The target was a ketosteroid isomerase-like enzyme from cyanobacteria (Cyanophyceae).

Target sequence: MNPDEAAIRQVLNRWAEATREGRQDDVLAHHQDDLVIFDVLSPLRYTSAAQYRASWESWQPDARGAVLFALQDLAVEAGADVGYAFGLLQCGGTLPDGQMFSDMVRITFGLRKRDGRWKVAHQHVSRPIDRG

Its binding site combined hydrophobic side chains on strands, aromatic residues on helices, and loops bearing both acidic and basic groups. The binder was a 119-residue nanobody.

Starting sequence: QVQLVESGGGLVQAGGSLRLSCGASGTIFNIVRRGWYRQASGKQRELVASIDDDGAAIYADSVKGRFTISRDNAKNTVYLQMNSLKPEDTAVYYCKARVLFRYATVDYWGQGTQVTVSS

The predicted pose of the binder on its target:
Amino acid sequence: MNPDEAAIRQVLNRWAEATREGRQDDVLAHHQDDLVIFDVLSPLRYTSAAQYRASWESWQPDARGAVLFALQDLAVEAGADVGYAFGLLQCGGTLPDGQMFSDMVRITFGLRKRDGRWKVAHQHVSRPIDRG
Amino acid sequence: QVQLVESGGGLVQAGGSLRLSCGASGTIFNIVRRGWYRQASGKQRELVASIDDDGAAIYADSVKGRFTISRDNAKNTVYLQMNSLKPEDTAVYYCKARVLFRYATVDYWGQGTQVTVSS
Repeated sequence: MNPDEAAIRQVLNRWAEATREGRQDDVLAHHQDDLVIFDVLSPLRYTSAAQYRASWESWQPDARGAVLFALQDLAVEAGADVGYAFGLLQCGGTLPDGQMFSDMVRITFGLRKRDGRWKVAHQHVSRPIDRG
Repeated sequence: QVQLVESGGGLVQAGGSLRLSCGASGTIFNIVRRGWYRQASGKQRELVASIDDDGAAIYADSVKGRFTISRDNAKNTVYLQMNSLKPEDTAVYYCKARVLFRYATVDYWGQGTQVTVSS
């Protein structure tokens, strides 16, 4: 594994770990301030990490117990200063009434290397259309 | 978290109409789809109608043209207008809300309301 691919995998694994452990101040530590995020809820896009972070108060779950948040089947392509990664994200948790939930979504990242450090410049989460 | 309460069920003659209501309460945000399902005695629960955030509705073939799903977002309420009712529509009708938590979905169900259509 080349060093740039390894560095990208580490950035994304740290993002998933921080999310899973509820370390909110660490979740965006490796995201660019001026990134673009396409999420599954309105708005159509976020154009900064600050805007995205502020939205968490309106949609973060009030779940208890272990949080499930794991990248699966992650593919990484790294150039000299631009890279991308994509895979599946297993997500879920336990509701306050003890009901457990789990789901699988698609996730894609665009990354840039600046000052020797890889950061997420684009994040896209999607779900297949559910007809029923 | 999200609590759903159905109302409007009852006994009606074939050819009649009923309007079901489903009010949502509790911590209400990120509901991405609402729908009505029904379960006749001895059968599996089946989709009747659902409606997404954009207002796009999907209907089971057996109810198309007779049933209409609609919503009132100000009241957090979804409705099922049931016209031209048939004995085959007899079932317990359940409201469902699909809520998005981060990226995962969770379905919440109401307790059900009985609809009985006499011939």

Numbering runs sequentially along each chain and follows no antibody scheme. At the start, the nanobody's CDR3 loop made most of the contacts, with its Y103 lying among target F69, L89, V105 and V125.

All structures and binding changes were computed by a model, and none was measured. Each trial mutated the incumbent, the best binder so far, and its mutations were carried forward only if predicted binding improved.

## Trial 1: Y103F

The model placed Y103F below the incumbent. This CDR3 tyrosine had hydrogen-bonded to target Y52 from its hydrophobic surroundings. Phenylalanine lacks only the hydroxyl, which suggested that the polar tip mattered, but the mutant could not be positioned reliably enough to inspect its contacts.

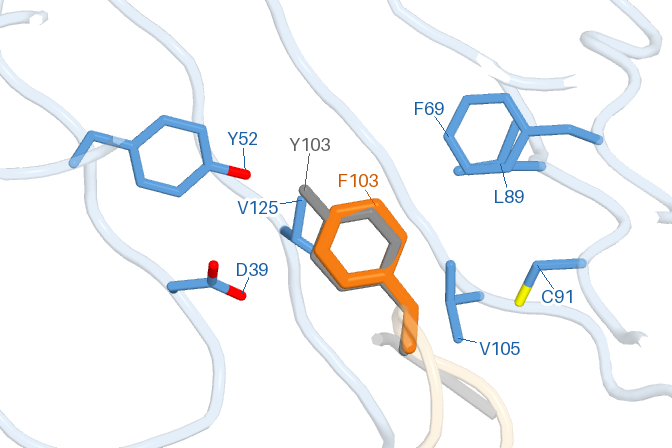
Y103F, with the old side chain in gray, the new in orange, and target residues including D39, Y52 and F69 in blue. Each close-up shows one of several predicted models, with close polar atoms joined by dashes; some don't hold up in repeat predictions, and the text doesn't count them.

## Trial 2: I58V

With I58V, predicted binding stayed put. The CDR2 isoleucine had rested against target R131, which the shorter valine only grazed. That bit of packing apparently contributed little.

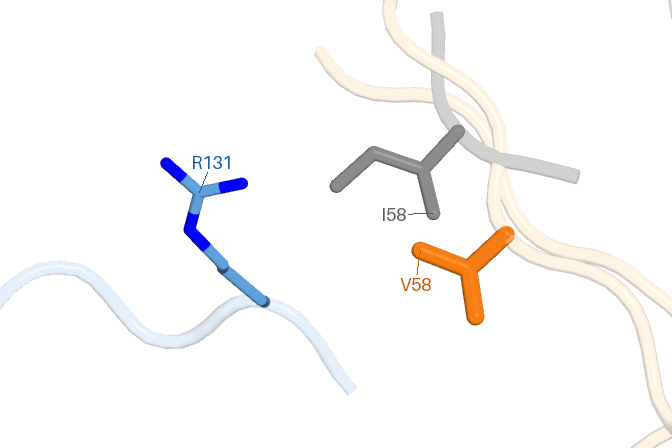
I58V beside target R131.

## Trial 3: R102G

Against the incumbent, R102G likely tied on predicted binding. The CDR3 arginine had contacted target W59 and hydrogen-bonded to Q60, whereas glycine merely brushed target V40 and W59. Binder N30 also left target L41, but a new hydrogen bond from binder R33 to the target D130 backbone may have compensated.

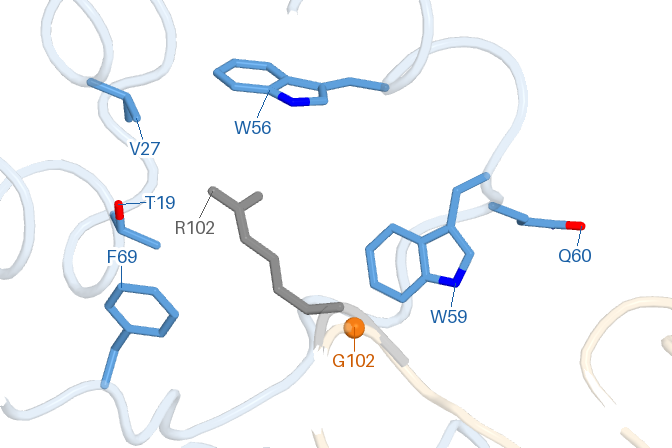
R102G with target W56, W59 and Q60.

## Trial 4: L100Y, R102A, Y103K

Scoring put the CDR3 combination L100Y, R102A and Y103K below the incumbent in predicted binding. The original residues had engaged target V40, L41, W59, Q60 and Y52, among others. No dependable model of the new complex emerged, so the loss could not be traced to any one mutation.

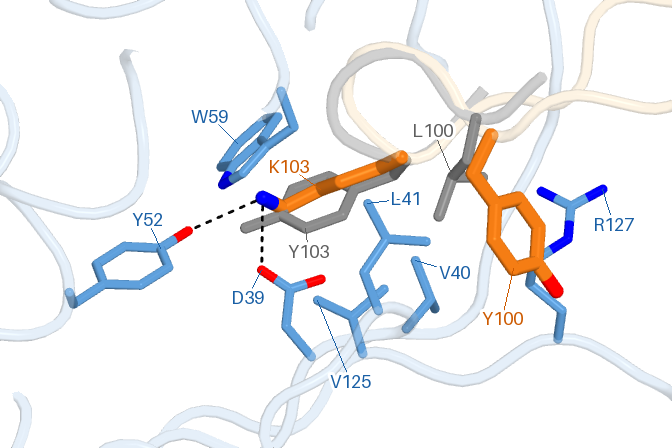
Y103K and L100Y with target D39, V40, L41 and Y52.

## Trial 5: I58Y

For I58Y, computed binding went up, giving a new incumbent. Like isoleucine, tyrosine lay against target R131, but an aromatic face may suit arginine's flat, charged end better. Binder R33 also gained a hydrogen bond to the target D130 backbone.

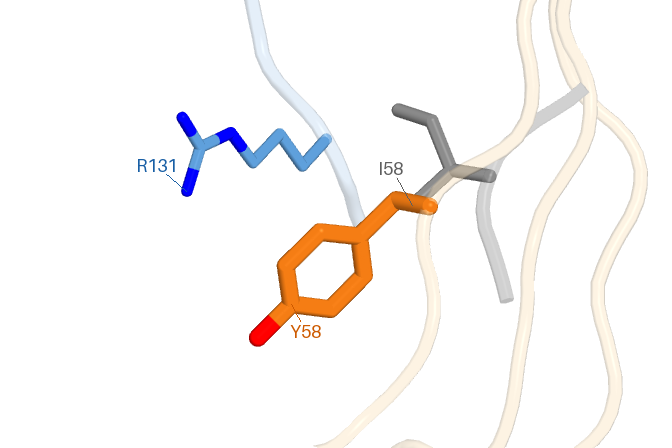
I58Y beside target R131.

## Trial 6: F29R, R102D, Y103K

Against the incumbent, F29R, R102D and Y103K together were predicted to win, and all were kept. Binder K103 preserved the tyrosine's hydrogen bonds to target Y52 and R127 and most of its packing, while adding a salt bridge to target D39. Lysine's hydrocarbon stem and charged tip plausibly suited this mixed pocket.

The other changes looked less helpful. In CDR1, R29 only skimmed target S58, where phenylalanine had covered S58 and W59, and binder D102 brought a negative charge near target D39. Still, no mutation was isolated, and Y103K had lost with different partners in trial 4.

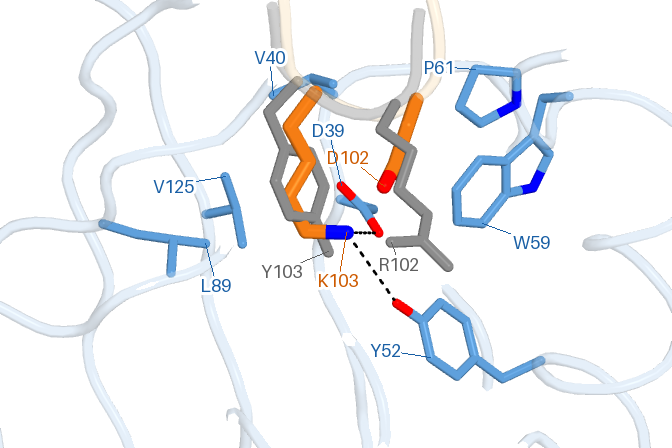
Y103K and R102D with target D39, Y52 and W59.

## Trial 7: F101I, D102G, K103Y

The model ranked F101I, D102G and K103Y, taken together, level with the incumbent. Binder I101 kept contact with target F101 but lost P61 and L95. Glycine removed the like-charge pairing with target D39, while tyrosine replaced the salt bridge to it with a hydrogen bond. Gains and losses may have cancelled.

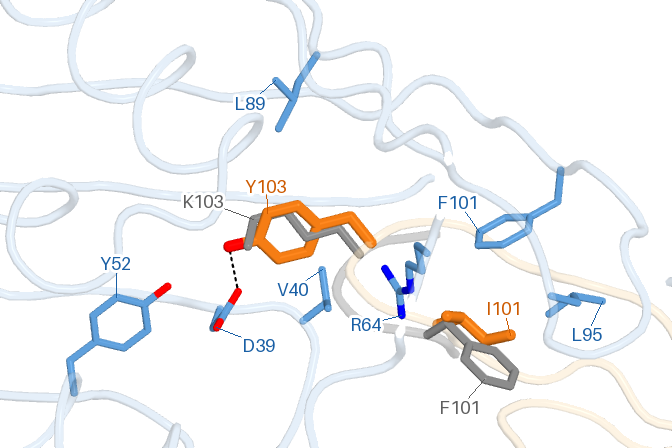
K103Y and F101I with target D39, Y52, L95 and F101.

## Trial 8: T105A

With T105A, predicted binding rose, and the mutation was retained. The CDR3 threonine had made both side-chain and backbone hydrogen bonds to target D103, and alanine kept only the backbone one. Nearby, binder Y37 took over from R33 in touching target G132, and binder R98 approached the like-charged target R127. These contacts did not clearly explain the gain, though the hydroxyl appeared dispensable.

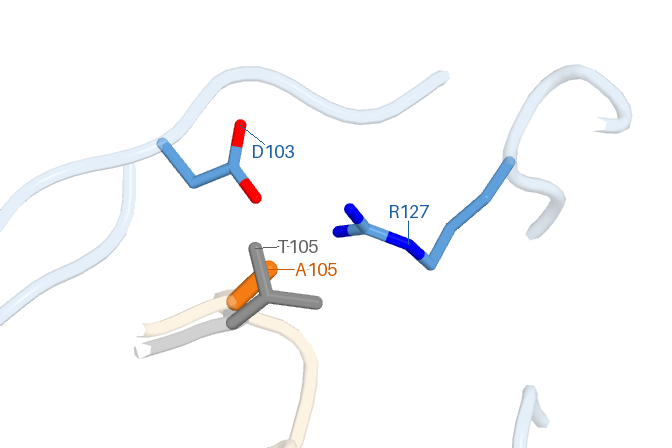
T105A with target D103 and R127.

## Trial 9: K103F, A104S

Against the incumbent, K103F with A104S was predicted to lose by a wide margin. Phenylalanine filled the pocket but gave up the salt bridge to target D39 and the hydrogen bond to Y52. Serine bonded to the backbone of target C91, a residue alanine had packed against, and contacts with target D130 and G132 disappeared. The missing polar tip echoed trial 1, although serine may have shared the blame.

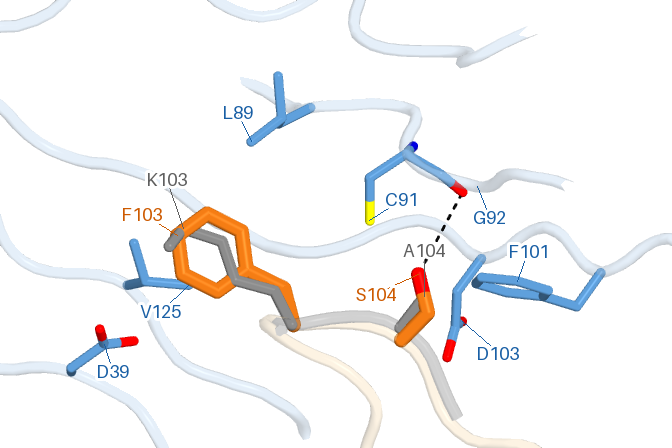
K103F and A104S with target D39, L89, C91 and F101.

## Trial 10: K103I

The calculation placed K103I below the incumbent. Isoleucine maintained the hydrophobic packing but could not bond to target D39 or Y52, and binder A104 lost contact with target C91. This single mutation suggested that a greasy side chain alone did not satisfy the pocket.

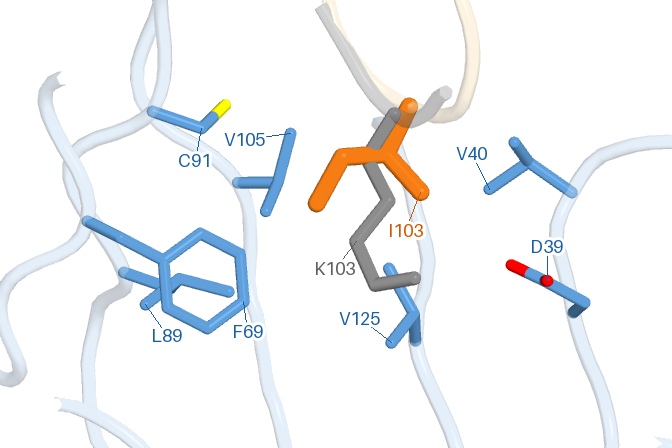
K103I with target D39, V40, L89 and V125.

## Trial 11: R98K

For R98K, modelled binding held steady. The CDR3 arginine had formed a salt bridge with target D130 while sitting near the positive R127. Lysine scarcely reached target D130 and G132, so an attraction and a repulsion may have vanished together.

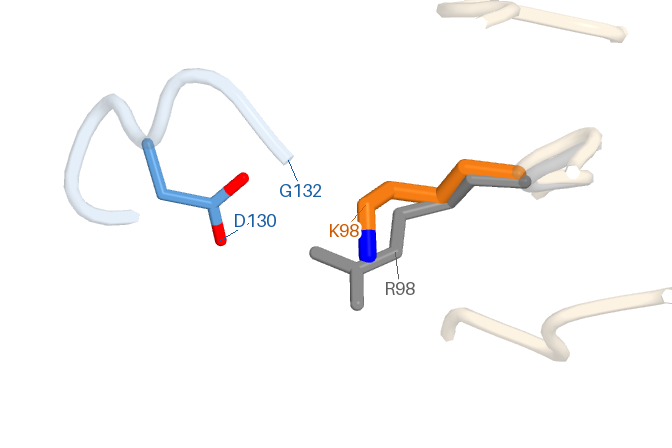
R98K with target D130 and G132.

## Trial 12: A57P

Against the incumbent, A57P was a predicted tie. Neither residue made a lasting target contact at this CDR2 position, and the loop seemed to tolerate proline's rigidity.

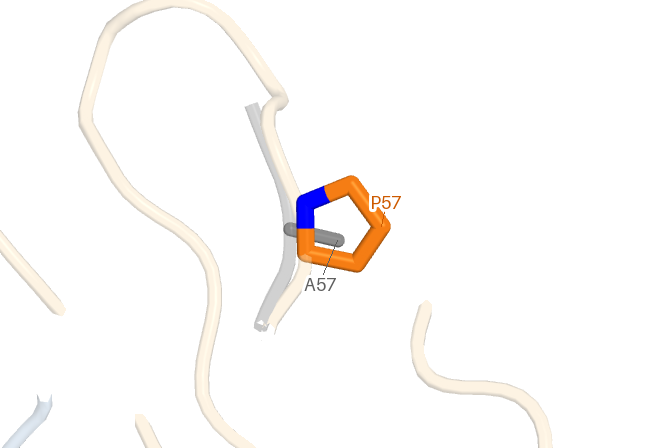
A57P, with no target residue near enough to draw.

## Trial 13: F101L

Scoring left F101L level with the incumbent in predicted binding. The binder's phenylalanine had touched target L95 and F101, and leucine retained only the latter. An aromatic ring seemed unnecessary here.

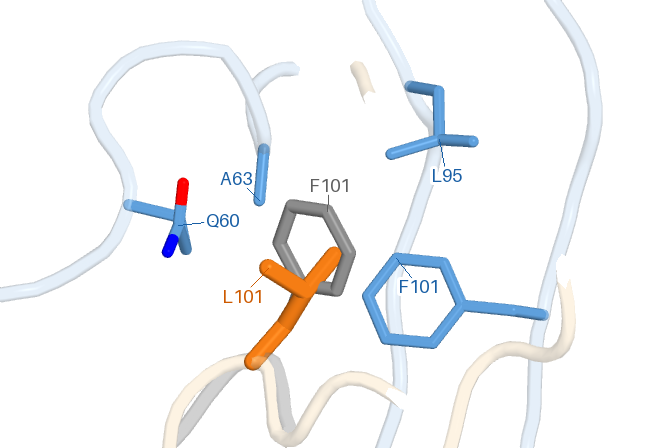
Binder F101L with target L95 and F101.

## Trial 14: Y58L

With Y58L, expected binding went down. Leucine still met target R131, although framework residue L47 no longer did. Since isoleucine, valine and leucine all compared poorly with tyrosine, its ring or hydroxyl probably offered something that aliphatic packing could not.

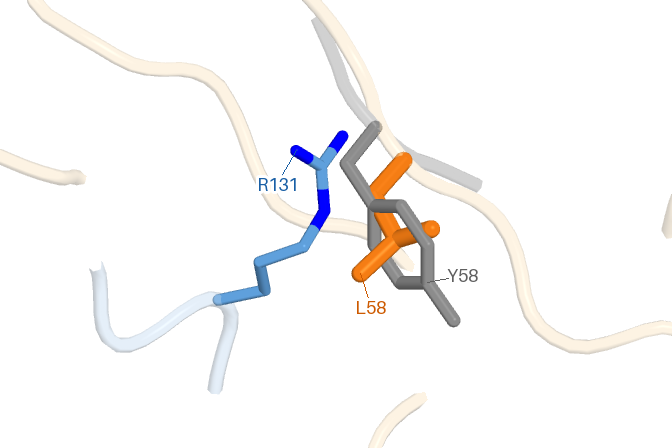
Y58L beside target R131.

## Trial 15: R33Q, D102A, K103R

Against the incumbent, R33Q, D102A and K103R likely lost on computed binding. In CDR1, glutamine held the target D130 backbone but dropped arginine's contacts with R131. Binder A102 still touched target W59. Binder R103 kept the bonds to target D39 and Y52, yet traded packing against L89 and V105 for W59. Either poorer pocket fit or a looser hold on target R131 could have explained the result.

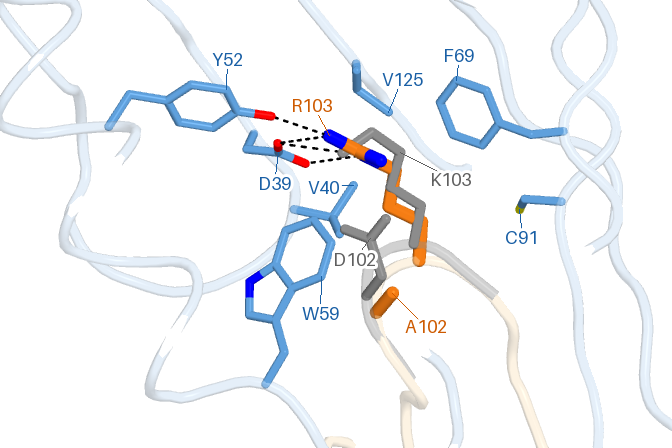
K103R and D102A with target D39, Y52 and W59.

## Trial 16: F101M

The model put F101M on a par with the incumbent. Methionine stayed against target F101 and exchanged target L95 for P61, again suggesting that several hydrophobic shapes could serve.

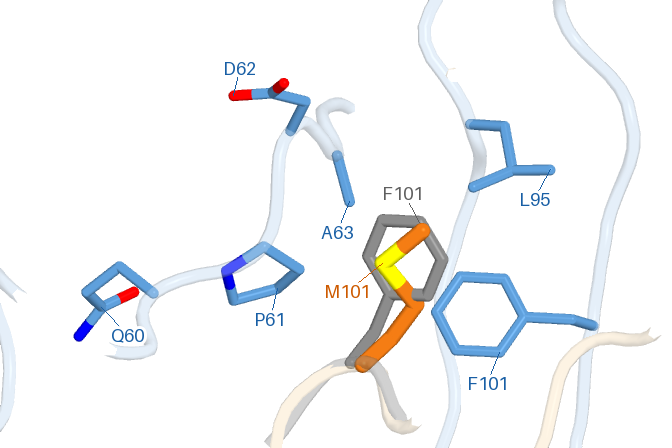
Binder F101M with target P61, L95 and F101.

## Trial 17: V99K, F101I

For V99K with F101I, predicted binding increased, and both were kept. The CDR3 valine had made no consistent target contact, whereas lysine formed a salt bridge with target D62, as binder R29 now did too. Binder I101 lay against target D62 and F101, leaving L95. The new charge pairs were a plausible cause, given the earlier ties at position 101, but V99K was never tested alone.

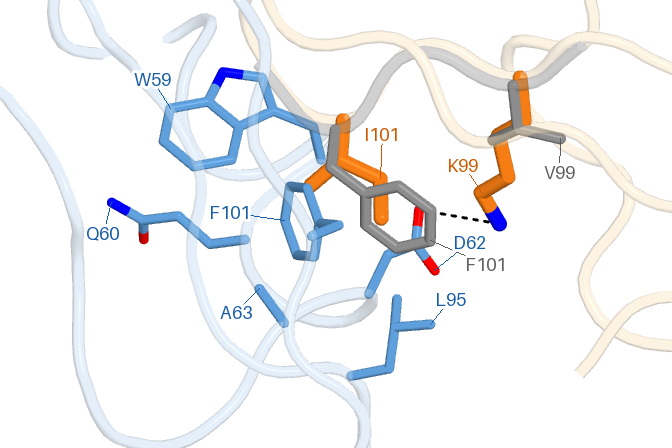
F101I and V99K with target D62, L95 and F101.

## What the predictions favored

The best design carried F29R, I58Y, V99K, F101I, R102D, Y103K and T105A. It had a confidently modelled interface and was predicted to bind far better than the starting nanobody.

Final sequence: QVQLVESGGGLVQAGGSLRLSCGASGTIRNIVRRGWYRQASGKQRELVASIDDDGAAYYADSVKGRFTISRDNAKNTVYLQMNSLKPEDTAVYYCKARKLIDKAAVDYWGQGTQVTVSS

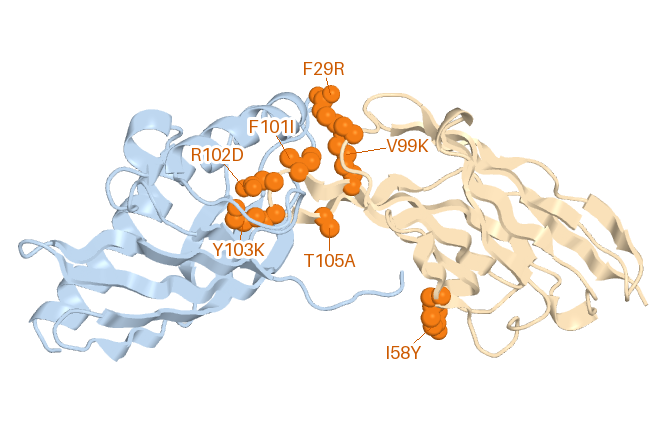
The final complex, with the target pale blue, the binder pale orange, and side chains that differ from the start as orange spheres.

The predictions favored an interface centered on binder position 103, with a side chain that could pack among the target's hydrophobic residues and present a polar tip to D39 or Y52. Lysine did both, and tyrosine was workable. Around it, hydrophobic binder residues at 100, 101, 104 and 106 covered target V40, L41, C91 and F101, with position 101 accepting several shapes. At 105, alanine and a backbone hydrogen bond sufficed.

At the edges, the favored design set binder Y58 against target R131, used R33 to hold the backbone of target D130 and R131, and aimed positive charges at 29 and 99 toward target D62. The choices to avoid, by these predictions, were purely hydrophobic residues at 103 and aliphatic replacements for the tyrosine at 58.